The target was an acyl carrier protein from Alphaproteobacteria: MAIADVNDILFKLSGIAAEHFGVAGLQLRESTTAADVPGWDSIAHIQLMLRVEEEFGIRFKTVEIGGVQNVGELARRVMDHLRQ

The starting binder was a nanobody, numbered sequentially like the target: QVQLQESGGGLVQPGGSLRLSCAASGSVSGIIRMGWYRQVPGKERELVATITRTSITVFADSARGRFTISRGNAKNTVYLQMNNLKPEDTAVYYCWSLDRGSPNGETWGQGTQVTVSS

The predicted pose of the binder on its target:
């Protein structure tokens, strides 16, 4: 899958999150927060971030793991790492 | 430790094609992303293309549509197919890899010259 913009990242994140949280057909939007997704607690968040690192081949800084407010922010951080 | 060995550079006319290869060896199991950067003398290295183990690809705007990147199964090899080459593509092309396990994580090849000239 070629990544050109944030929408491509959102598409891939939706698949990862659907599998991770066991929510079939989950479609993430930029405004989606952890509160919007069943099972997205702090432990699941850390595990999700590790899966995102593996899937996208990136390495988050420690402060990035705990500081994500919504999926749009996550997607932009992923894009920044892919382009660096 | 990871070692990267590049090949495939050379002199080509405008509109031509080259295929670069990069073979990773050593402690390769931790590599999560590989690809190519290039550098024109006097400028910073810039991204050309990268690919992950899951086949996610990213291209610089200047490369999109003209270049493709792929993985071989043998020894963590990555290929850059460069088509419709232009004089502004002239640069030293460096293979690059990112490893999950080390503090720095990055490994660079020695570089291969690509020259596009009439």
């Amino acid at each position: 899958m070629a990544i050109a913009d944030v929408n491509d990242i959102l598409f891939k994140l939706s698949g990862i999150a659907a599998e991770h949280f066991g929510v079939a057909g989950l479609q993430l939007r930029e405004s989606t927060t952890a509160a919007d997704v069943p099972g997205w607690d702090s432990i699941a968040h850390i595990q999700l971030m590790l899966r995102v690192e593996e899937e996208f081949g990136i390495r988050f800084k420690t402060v990035e793991i705990g500081g994500v407010q919504n999926v749009g922010e996550l997607a932009r951080r992923v894009m920044d790492h892919l382009r660096q | 430790q990871v070692q990267l060995q590049e090949s495939g550079g050379g002199l080509v006319q405008p509109g031509g094609s080259l295929r670069l290869s990069c073979a990773a060896s050593g402690s390769v199991s931790g590599i999560i992303r590989m690809g190519w950067y290039r550098q024109v003398p006097g400028k910073e290295r810039e991204l050309v293309a990268t690919i992950t183990r899951t086949s996610i690809t990213v291209f610089a705007d200047s490369a999109r549509g003209r270049f493709t990147i792929s993985r071989g199964n043998a020894k963590n090899t990555v290929y850059l197919q460069m088509n419709n080459l232009k004089p502004e593509d002239t640069a030293v092309y460096y293979c690059w890899s990112l490893d999950r396990g080390s503090p720095n994580g990055e490994t660079w090849g020695q570089g291969t010259q690509v020259t596009v000239s009439s």

Every structure and outcome here is a computed prediction, and none was checked by experiment.

## Round 1: positions 58 and 102

The binder was first modified through V58F+S102R, and its predicted affinity for the target rose. In CDR2, valine 58 had rested against target L82 alone, whereas phenylalanine also reached I3, M79 and R83. Position 102, in CDR3, kept its backbone hydrogen bond to target R59. A larger ring filling a mostly hydrophobic patch seemed the likelier explanation, though the replacements came together. Both were carried forward, making this the parent, the best design so far.

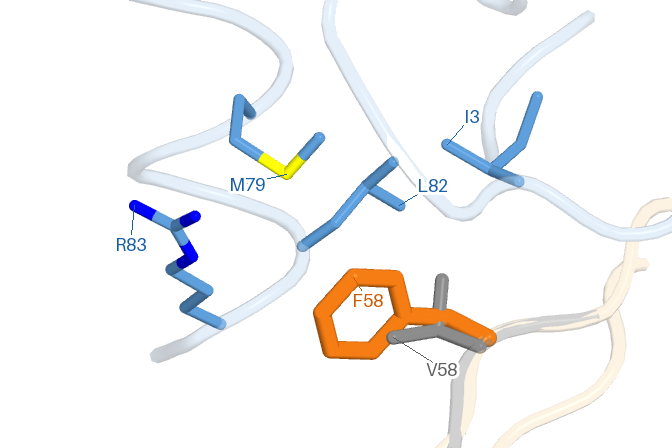
V58F beside target I3, M79, L82 and R83, with the old side chain gray, the new one orange and target residues blue. Here and below, any dashes link polar atoms that lie close in one sampled model; the text counts only contacts that most of the models share.

## Round 2: positions 56 and 57

After I56L+T57N, predicted binding remained comparable, and the parent stayed. Leucine 56 still lay against target I3 and F56 but traded K12 for M1. Asparagine 57 preserved the backbone pairing with target M1 and I3 and added contact with A2. Nearby, binder T54 and S55 lost their hydrogen bonds to the target, so gains and losses may have cancelled.

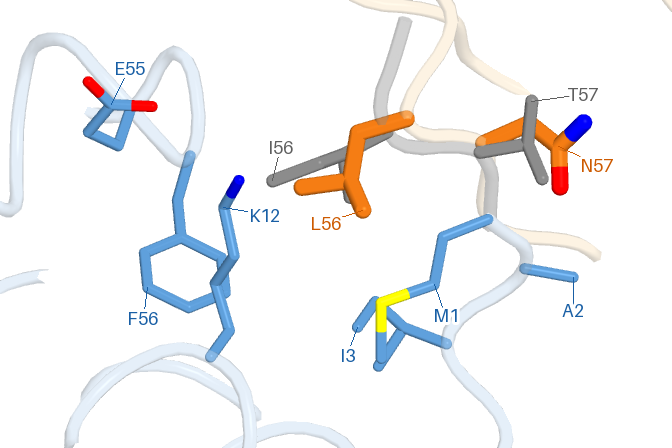
I56L+T57N with target M1, A2, I3, K12, E55 and F56.

## Round 3: positions 100 and 105

Compared with the parent, the binder carrying R100Y+G105L showed a large loss of predicted affinity. Arginine 100 had formed a salt bridge with target E54; the uncharged tyrosine leaned on target R59 instead. Glycine 105 had only grazed that same arginine, and leucine found no lasting partner. Binder I32, L47 and L98 also lost packing, suggesting a disturbance beyond the missing charge.

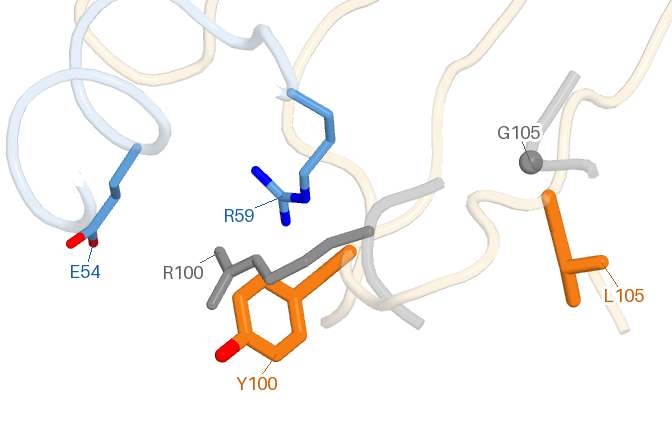
R100Y+G105L near target E54 and R59.

## Round 4: positions 33 and 58

The parent was altered through R33Y+F58L, and its computed affinity fell steeply. Arginine 33, in CDR1, had hydrogen-bonded to the target backbone at G57 and H81, while phenylalanine 58 had covered the patch around target L82. The variant could not be placed reliably, so its contacts were unknown. Tyrosine cannot reproduce arginine's array of donors, and leucine offers less surface than phenylalanine; either could have mattered.

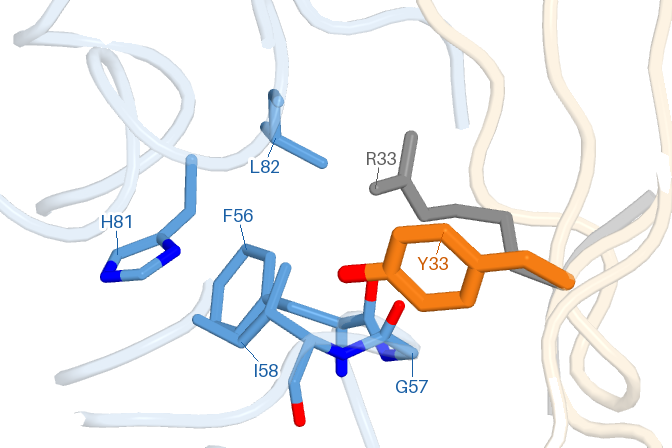
R33Y laid onto the parent's pose, near target F56, G57, I58, H81 and L82.

## Round 5: positions 52 and 58

Modelled binding after T52V+F58Y stayed about level, and neither replacement was kept. Valine 52, similar in shape to threonine, retained contact with target F56 and added G57. Tyrosine 58 covered the same patch as phenylalanine and also hydrogen-bonded to target R83. Either aromatic ring appeared to suit this site, with no evident reward for the extra bond.

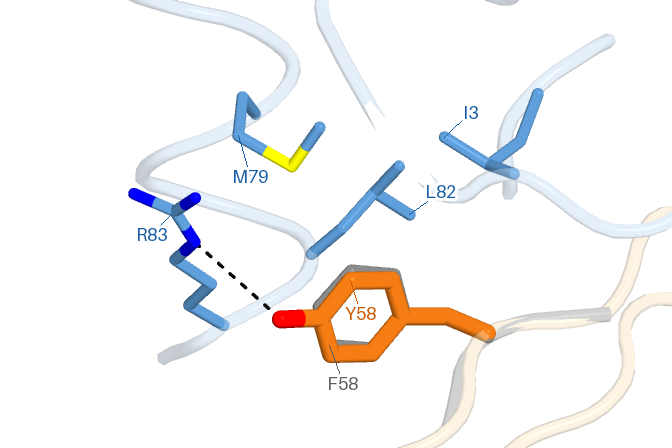
F58Y against target I3, M79, L82 and R83.

## Round 6: positions 98 and 104

Relative to the parent, the binder with L98F+N104D showed a gain in predicted affinity. Leucine 98 had met only target R59, but phenylalanine extended along target G57, I58 and R59. Asparagine 104 had made no steady contact; aspartate just brushed target R59, perhaps offering some charge attraction. Binder R100 also gained a salt bridge to target E53 and a backbone hydrogen bond to R59. Packing and charge could both have contributed, and the pair entered the parent.

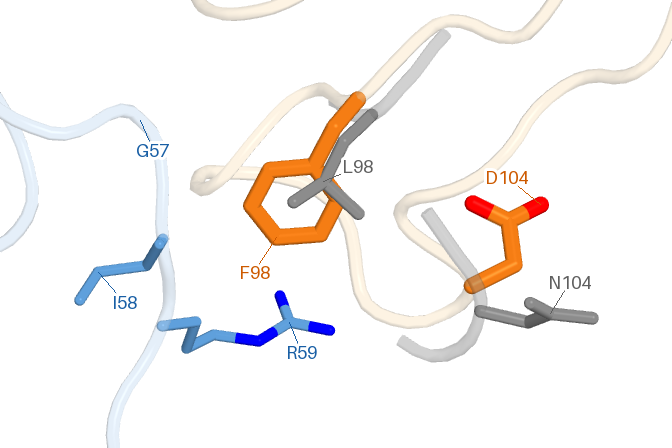
L98F+N104D alongside target G57, I58 and R59.

## Round 7: positions 53 and 100

With R53H+R100Y introduced, the binder's expected affinity dropped sharply. In the parent, arginine 53 had formed a salt bridge with target E54, and arginine 100 with both E53 and E54. No trustworthy arrangement emerged for the variant. Removing two positive charges facing this acidic stretch of helix was a plausible cause, as was a poor fit for tyrosine.

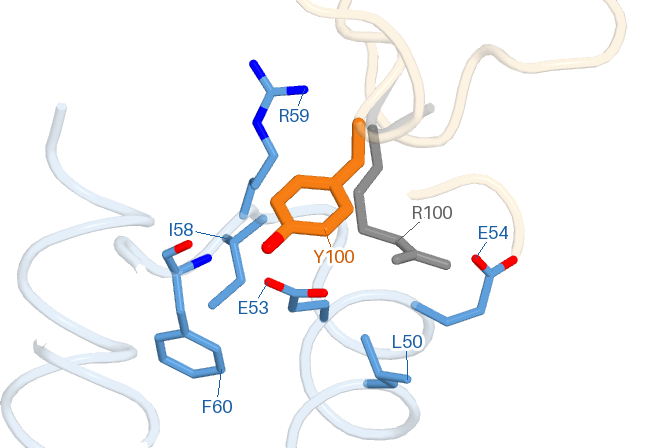
R100Y laid onto the parent's pose, near target L50, E53, E54 and R59.

## Round 8: positions 28 and 58

Predicted binding after V28T+F58V deteriorated. Position 28 made no lasting contact with the target as either residue. Returning position 58 to valine gave up target I3, M79 and R83, leaving only L82, and binder R64 lost contact with target A4. This mirrored the first round and suggested that the ring's reach mattered, at least in this setting.

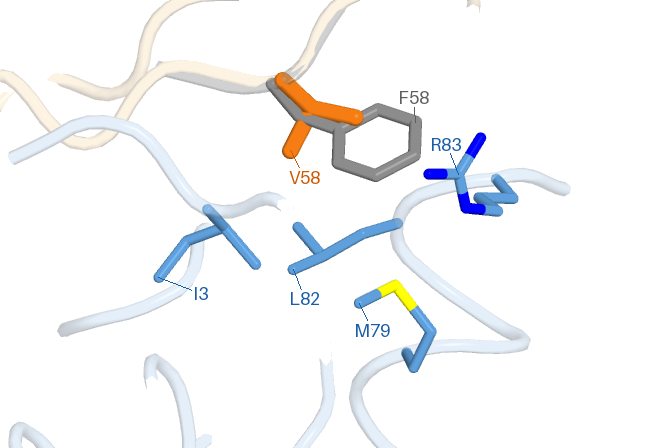
F58V beside target I3, M79, L82 and R83.

## Round 9: positions 98 and 103

Set against the parent, the binder carrying F98Y+P103D showed essentially unchanged computed affinity and was not adopted. Tyrosine 98 still lay along target G57 and I58, but hydrogen-bonded to R59 where phenylalanine had packed against it. Aspartate 103 lost the backbone hydrogen bond that proline had made to target R59. One bond may have compensated for the other.

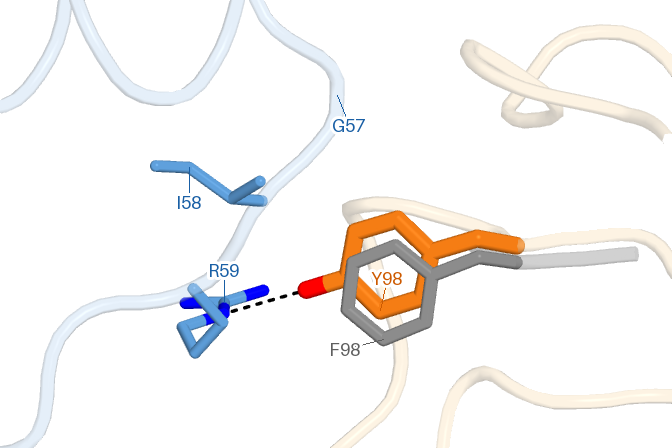
F98Y with target G57, I58 and R59.

## Round 10: positions 58 and 100

The binder was modified through F58V+R100L, and its predicted affinity held steady, leaving the parent in place. Valine 58 lost target M79 and R83, though this time it retained I3 as well as L82. Leucine 100 gave up the salt bridges but lay against target E53, E54 and R59, keeping the backbone bond to R59. That packing may have offset the smaller residue at 58, and charge at 100 appeared dispensable here.

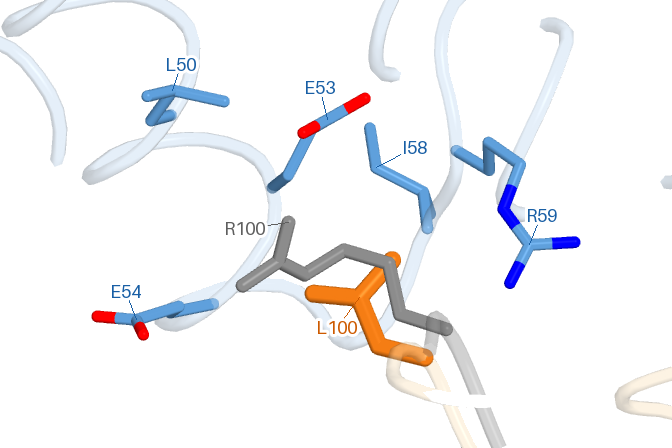
R100L among target L50, E53, E54, I58 and R59.

## Round 11: positions 57 and 98

Following T57E+F98Y, modelled binding remained comparable, and the parent was retained. Glutamate 57 kept the backbone pairing with target M1 and I3 and added contact with A2, as asparagine had. Tyrosine 98 again exchanged packing against target R59 for a hydrogen bond. The two aromatic residues thus looked roughly interchangeable at 98.

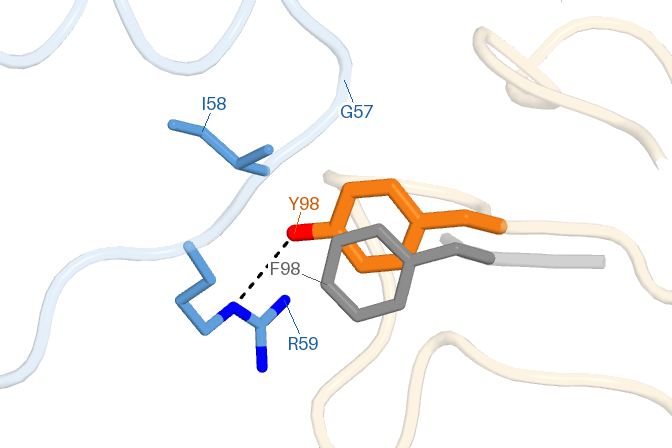
F98Y next to target G57, I58 and R59.

## Round 12: positions 32 and 57

In comparison to the parent, the binder carrying I32L+T57M gained predicted affinity, and both replacements were carried forward. Leucine 32 kept contact with target G57 and added E54, while neighbouring binder R33 gained a hydrogen bond to the backbone of target F56. Methionine 57 preserved the backbone pairing and laid its long, flexible side chain against target M1 and A2. This nonpolar cover may have steadied the pairing, although the CDR1 change could share the credit.

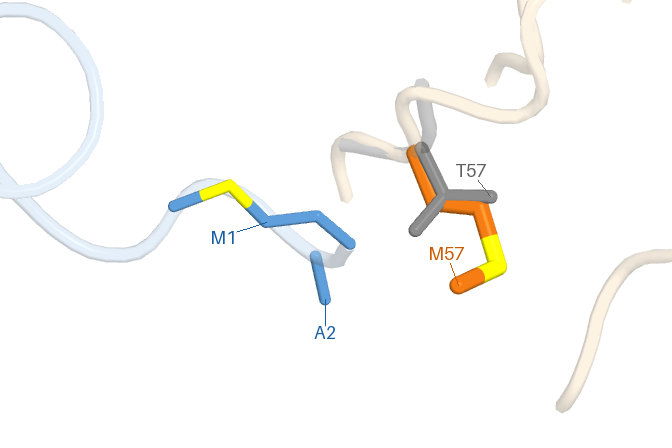
T57M against target M1 and A2.

## Round 13: positions 100 and 102

When the binder received R100H+R102W, its computed affinity fell. Both arginines had made backbone hydrogen bonds to target R59, and both bonds disappeared. Histidine 100 still touched target E53, but tryptophan 102 had no steady partner, and binder L32 slipped off target E54. Because the lost bonds came from the main chain, the rings probably changed how the loop sat.

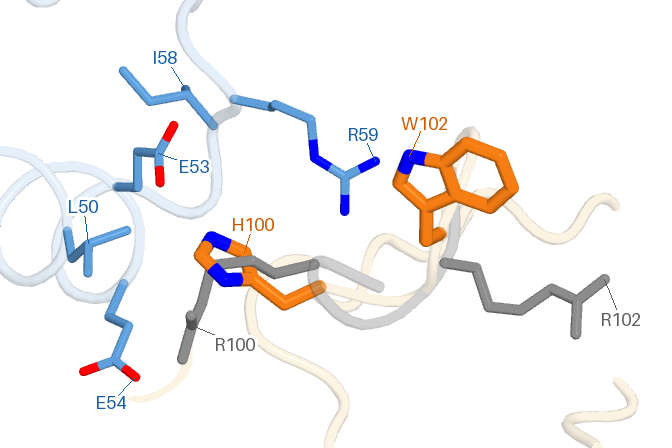
R100H+R102W near target L50, E53, E54, I58 and R59.

## Round 14: positions 55 and 56

Predicted binding after S55W+I56F deteriorated severely. Serine 55 had paired backbone to backbone with target M1, whereas tryptophan made no stable contact. Phenylalanine at binder position 56 kept target K12 and F56 but exchanged I3 and E55 for D8 and L82. Binder M57 also lost its backbone bonds to target M1 and I3. The added bulk seemed to pry CDR2 away from the target's N-terminus.

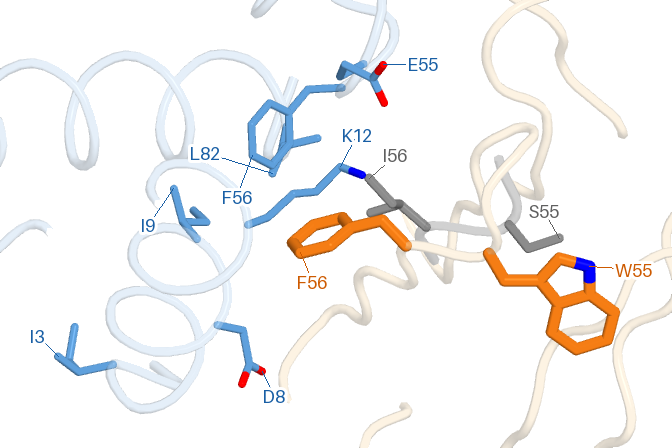
S55W+I56F with target I3, D8, K12, E55, F56 and L82.

## Round 15: positions 57 and 104

Compared with the parent, the binder bearing M57T+D104I showed a large loss of expected affinity. Threonine 57 kept the backbone pairing but surrendered the packing against target M1 and A2. Isoleucine 104 removed a negative charge that had lightly touched target R59, and made no steady contact itself. Both losses could have hurt, but such modest contact changes did not fully explain the drop.

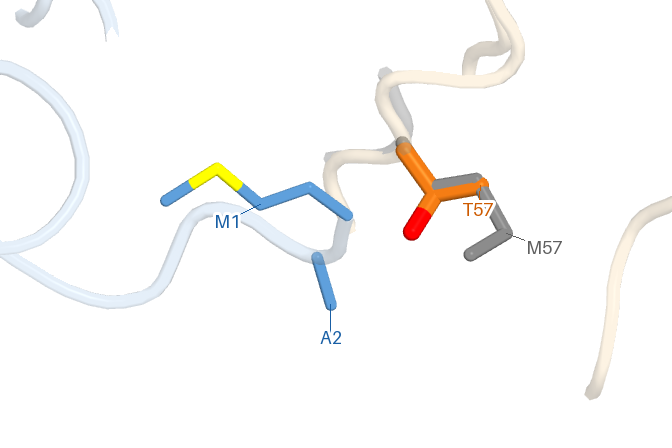
M57T beside target M1 and A2.

## Round 16: positions 56 and 59

The binder was changed through I56P+F59E, and its predicted affinity plunged. Isoleucine 56 had nestled among target I3, K12, E55 and F56, while binder F59 had only skimmed target A2. The variant had no dependable binding geometry to inspect. Proline restricts the backbone and lacks an amide hydrogen, so it may have distorted the pairing strand, though the new glutamate could also have contributed.

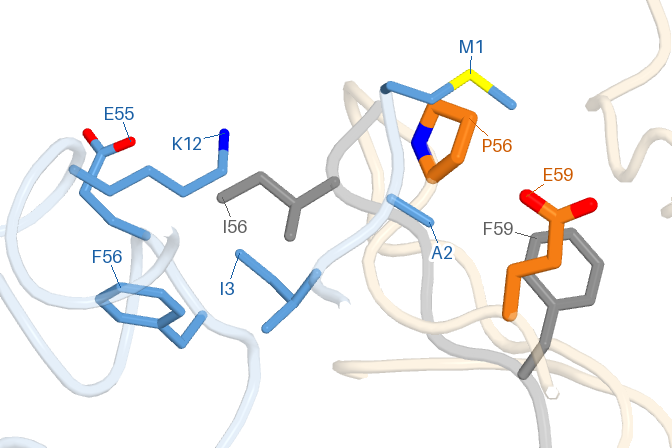
I56P+F59E near target M1, A2, I3, K12, E55 and F56.

## Round 17: positions 57 and 100

After M57T+R100L, modelled binding became far weaker. Methionine 57 had covered target M1 and A2, and arginine 100 had rested on target E53 while its backbone bonded to R59. The variant could not be positioned with confidence. Threonine 57 and leucine 100 had coexisted without apparent penalty in round 10, so their effect seemed to depend on the surrounding sequence.

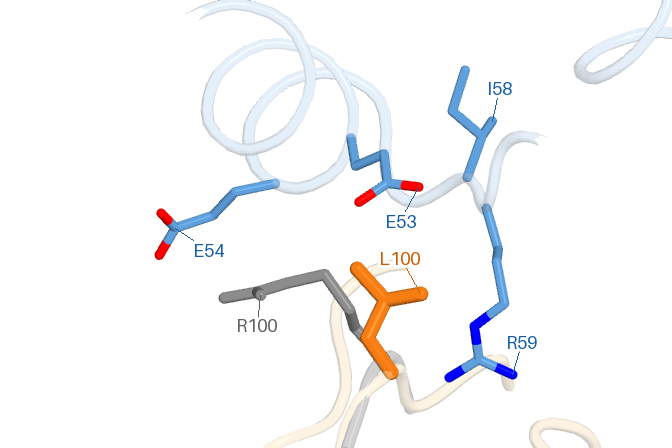
R100L laid onto the parent's pose, near target E53, E54, I58 and R59.

## Round 18: positions 57 and 58

Relative to the parent, the binder carrying M57T+F58N suffered a large loss of predicted affinity. Threonine 57 again kept the backbone bonds without methionine's packing. Asparagine 58 touched target L82 and hydrogen-bonded to its backbone, but abandoned I3, M79 and R83. A new polar bond apparently could not repay the nonpolar contact lost at two adjacent positions.

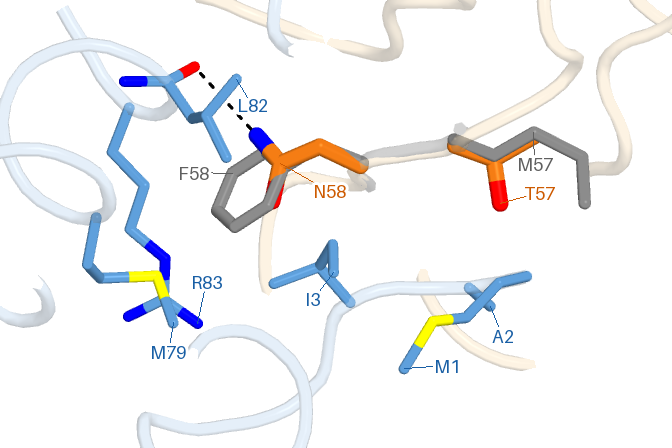
M57T+F58N with target M1, A2, I3, M79, L82 and R83.

## What the predictions favored

The best design overall came from round 12. It carried I32L+T57M+V58F+L98F+S102R+N104D, had a confidently modelled interface, and was predicted to bind far better than the starting nanobody.

Its sequence was: QVQLQESGGGLVQPGGSLRLSCAASGSVSGILRMGWYRQVPGKERELVATITRTSIMFFADSARGRFTISRGNAKNTVYLQMNNLKPEDTAVYYCWSFDRGRPDGETWGQGTQVTVSS

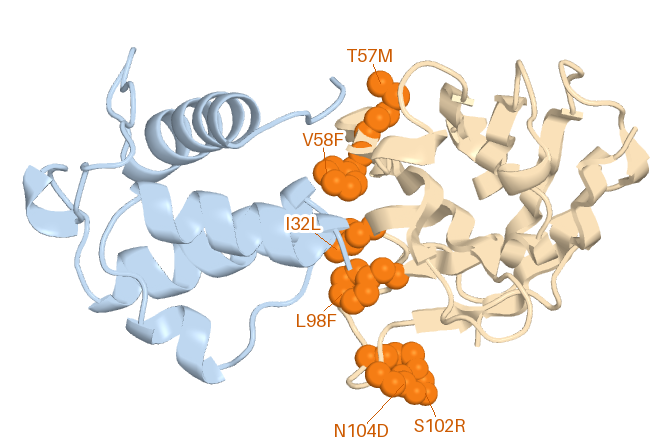
The whole final complex, with the target pale blue, the binder pale orange and side chains differing from the start as orange spheres.

Because replacements came in pairs, the preferences at single positions remained inferences. The predictions favored a CDR2 whose backbone, at 55 and 57, paired with the target's N-terminus. Around that pairing they favored a small serine at 55, isoleucine or leucine at 56, methionine at 57 to cover target M1 and A2, and phenylalanine or tyrosine at 58 to span target I3, M79, L82 and R83.

In CDR3, they favored an aromatic ring at 98 along target G57 to R59, and a loop that offered backbone hydrogen bonds to R59. Arginines at 100 and 102 and aspartate at 104 suited that arrangement, while leucine at 100 was tolerated in only one of two settings. In CDR1, the preferred combination was leucine 32 beside an arginine 33 that bonded to the target backbone.

The predictions went against variants with bulky rings at 55 and 56, proline at 56, tyrosine at 33, or tyrosine or histidine at 100. They also went against every return to threonine at 57 and most departures from an aromatic ring at 58. Overall, they favored broader nonpolar contact built around intact backbone hydrogen bonds.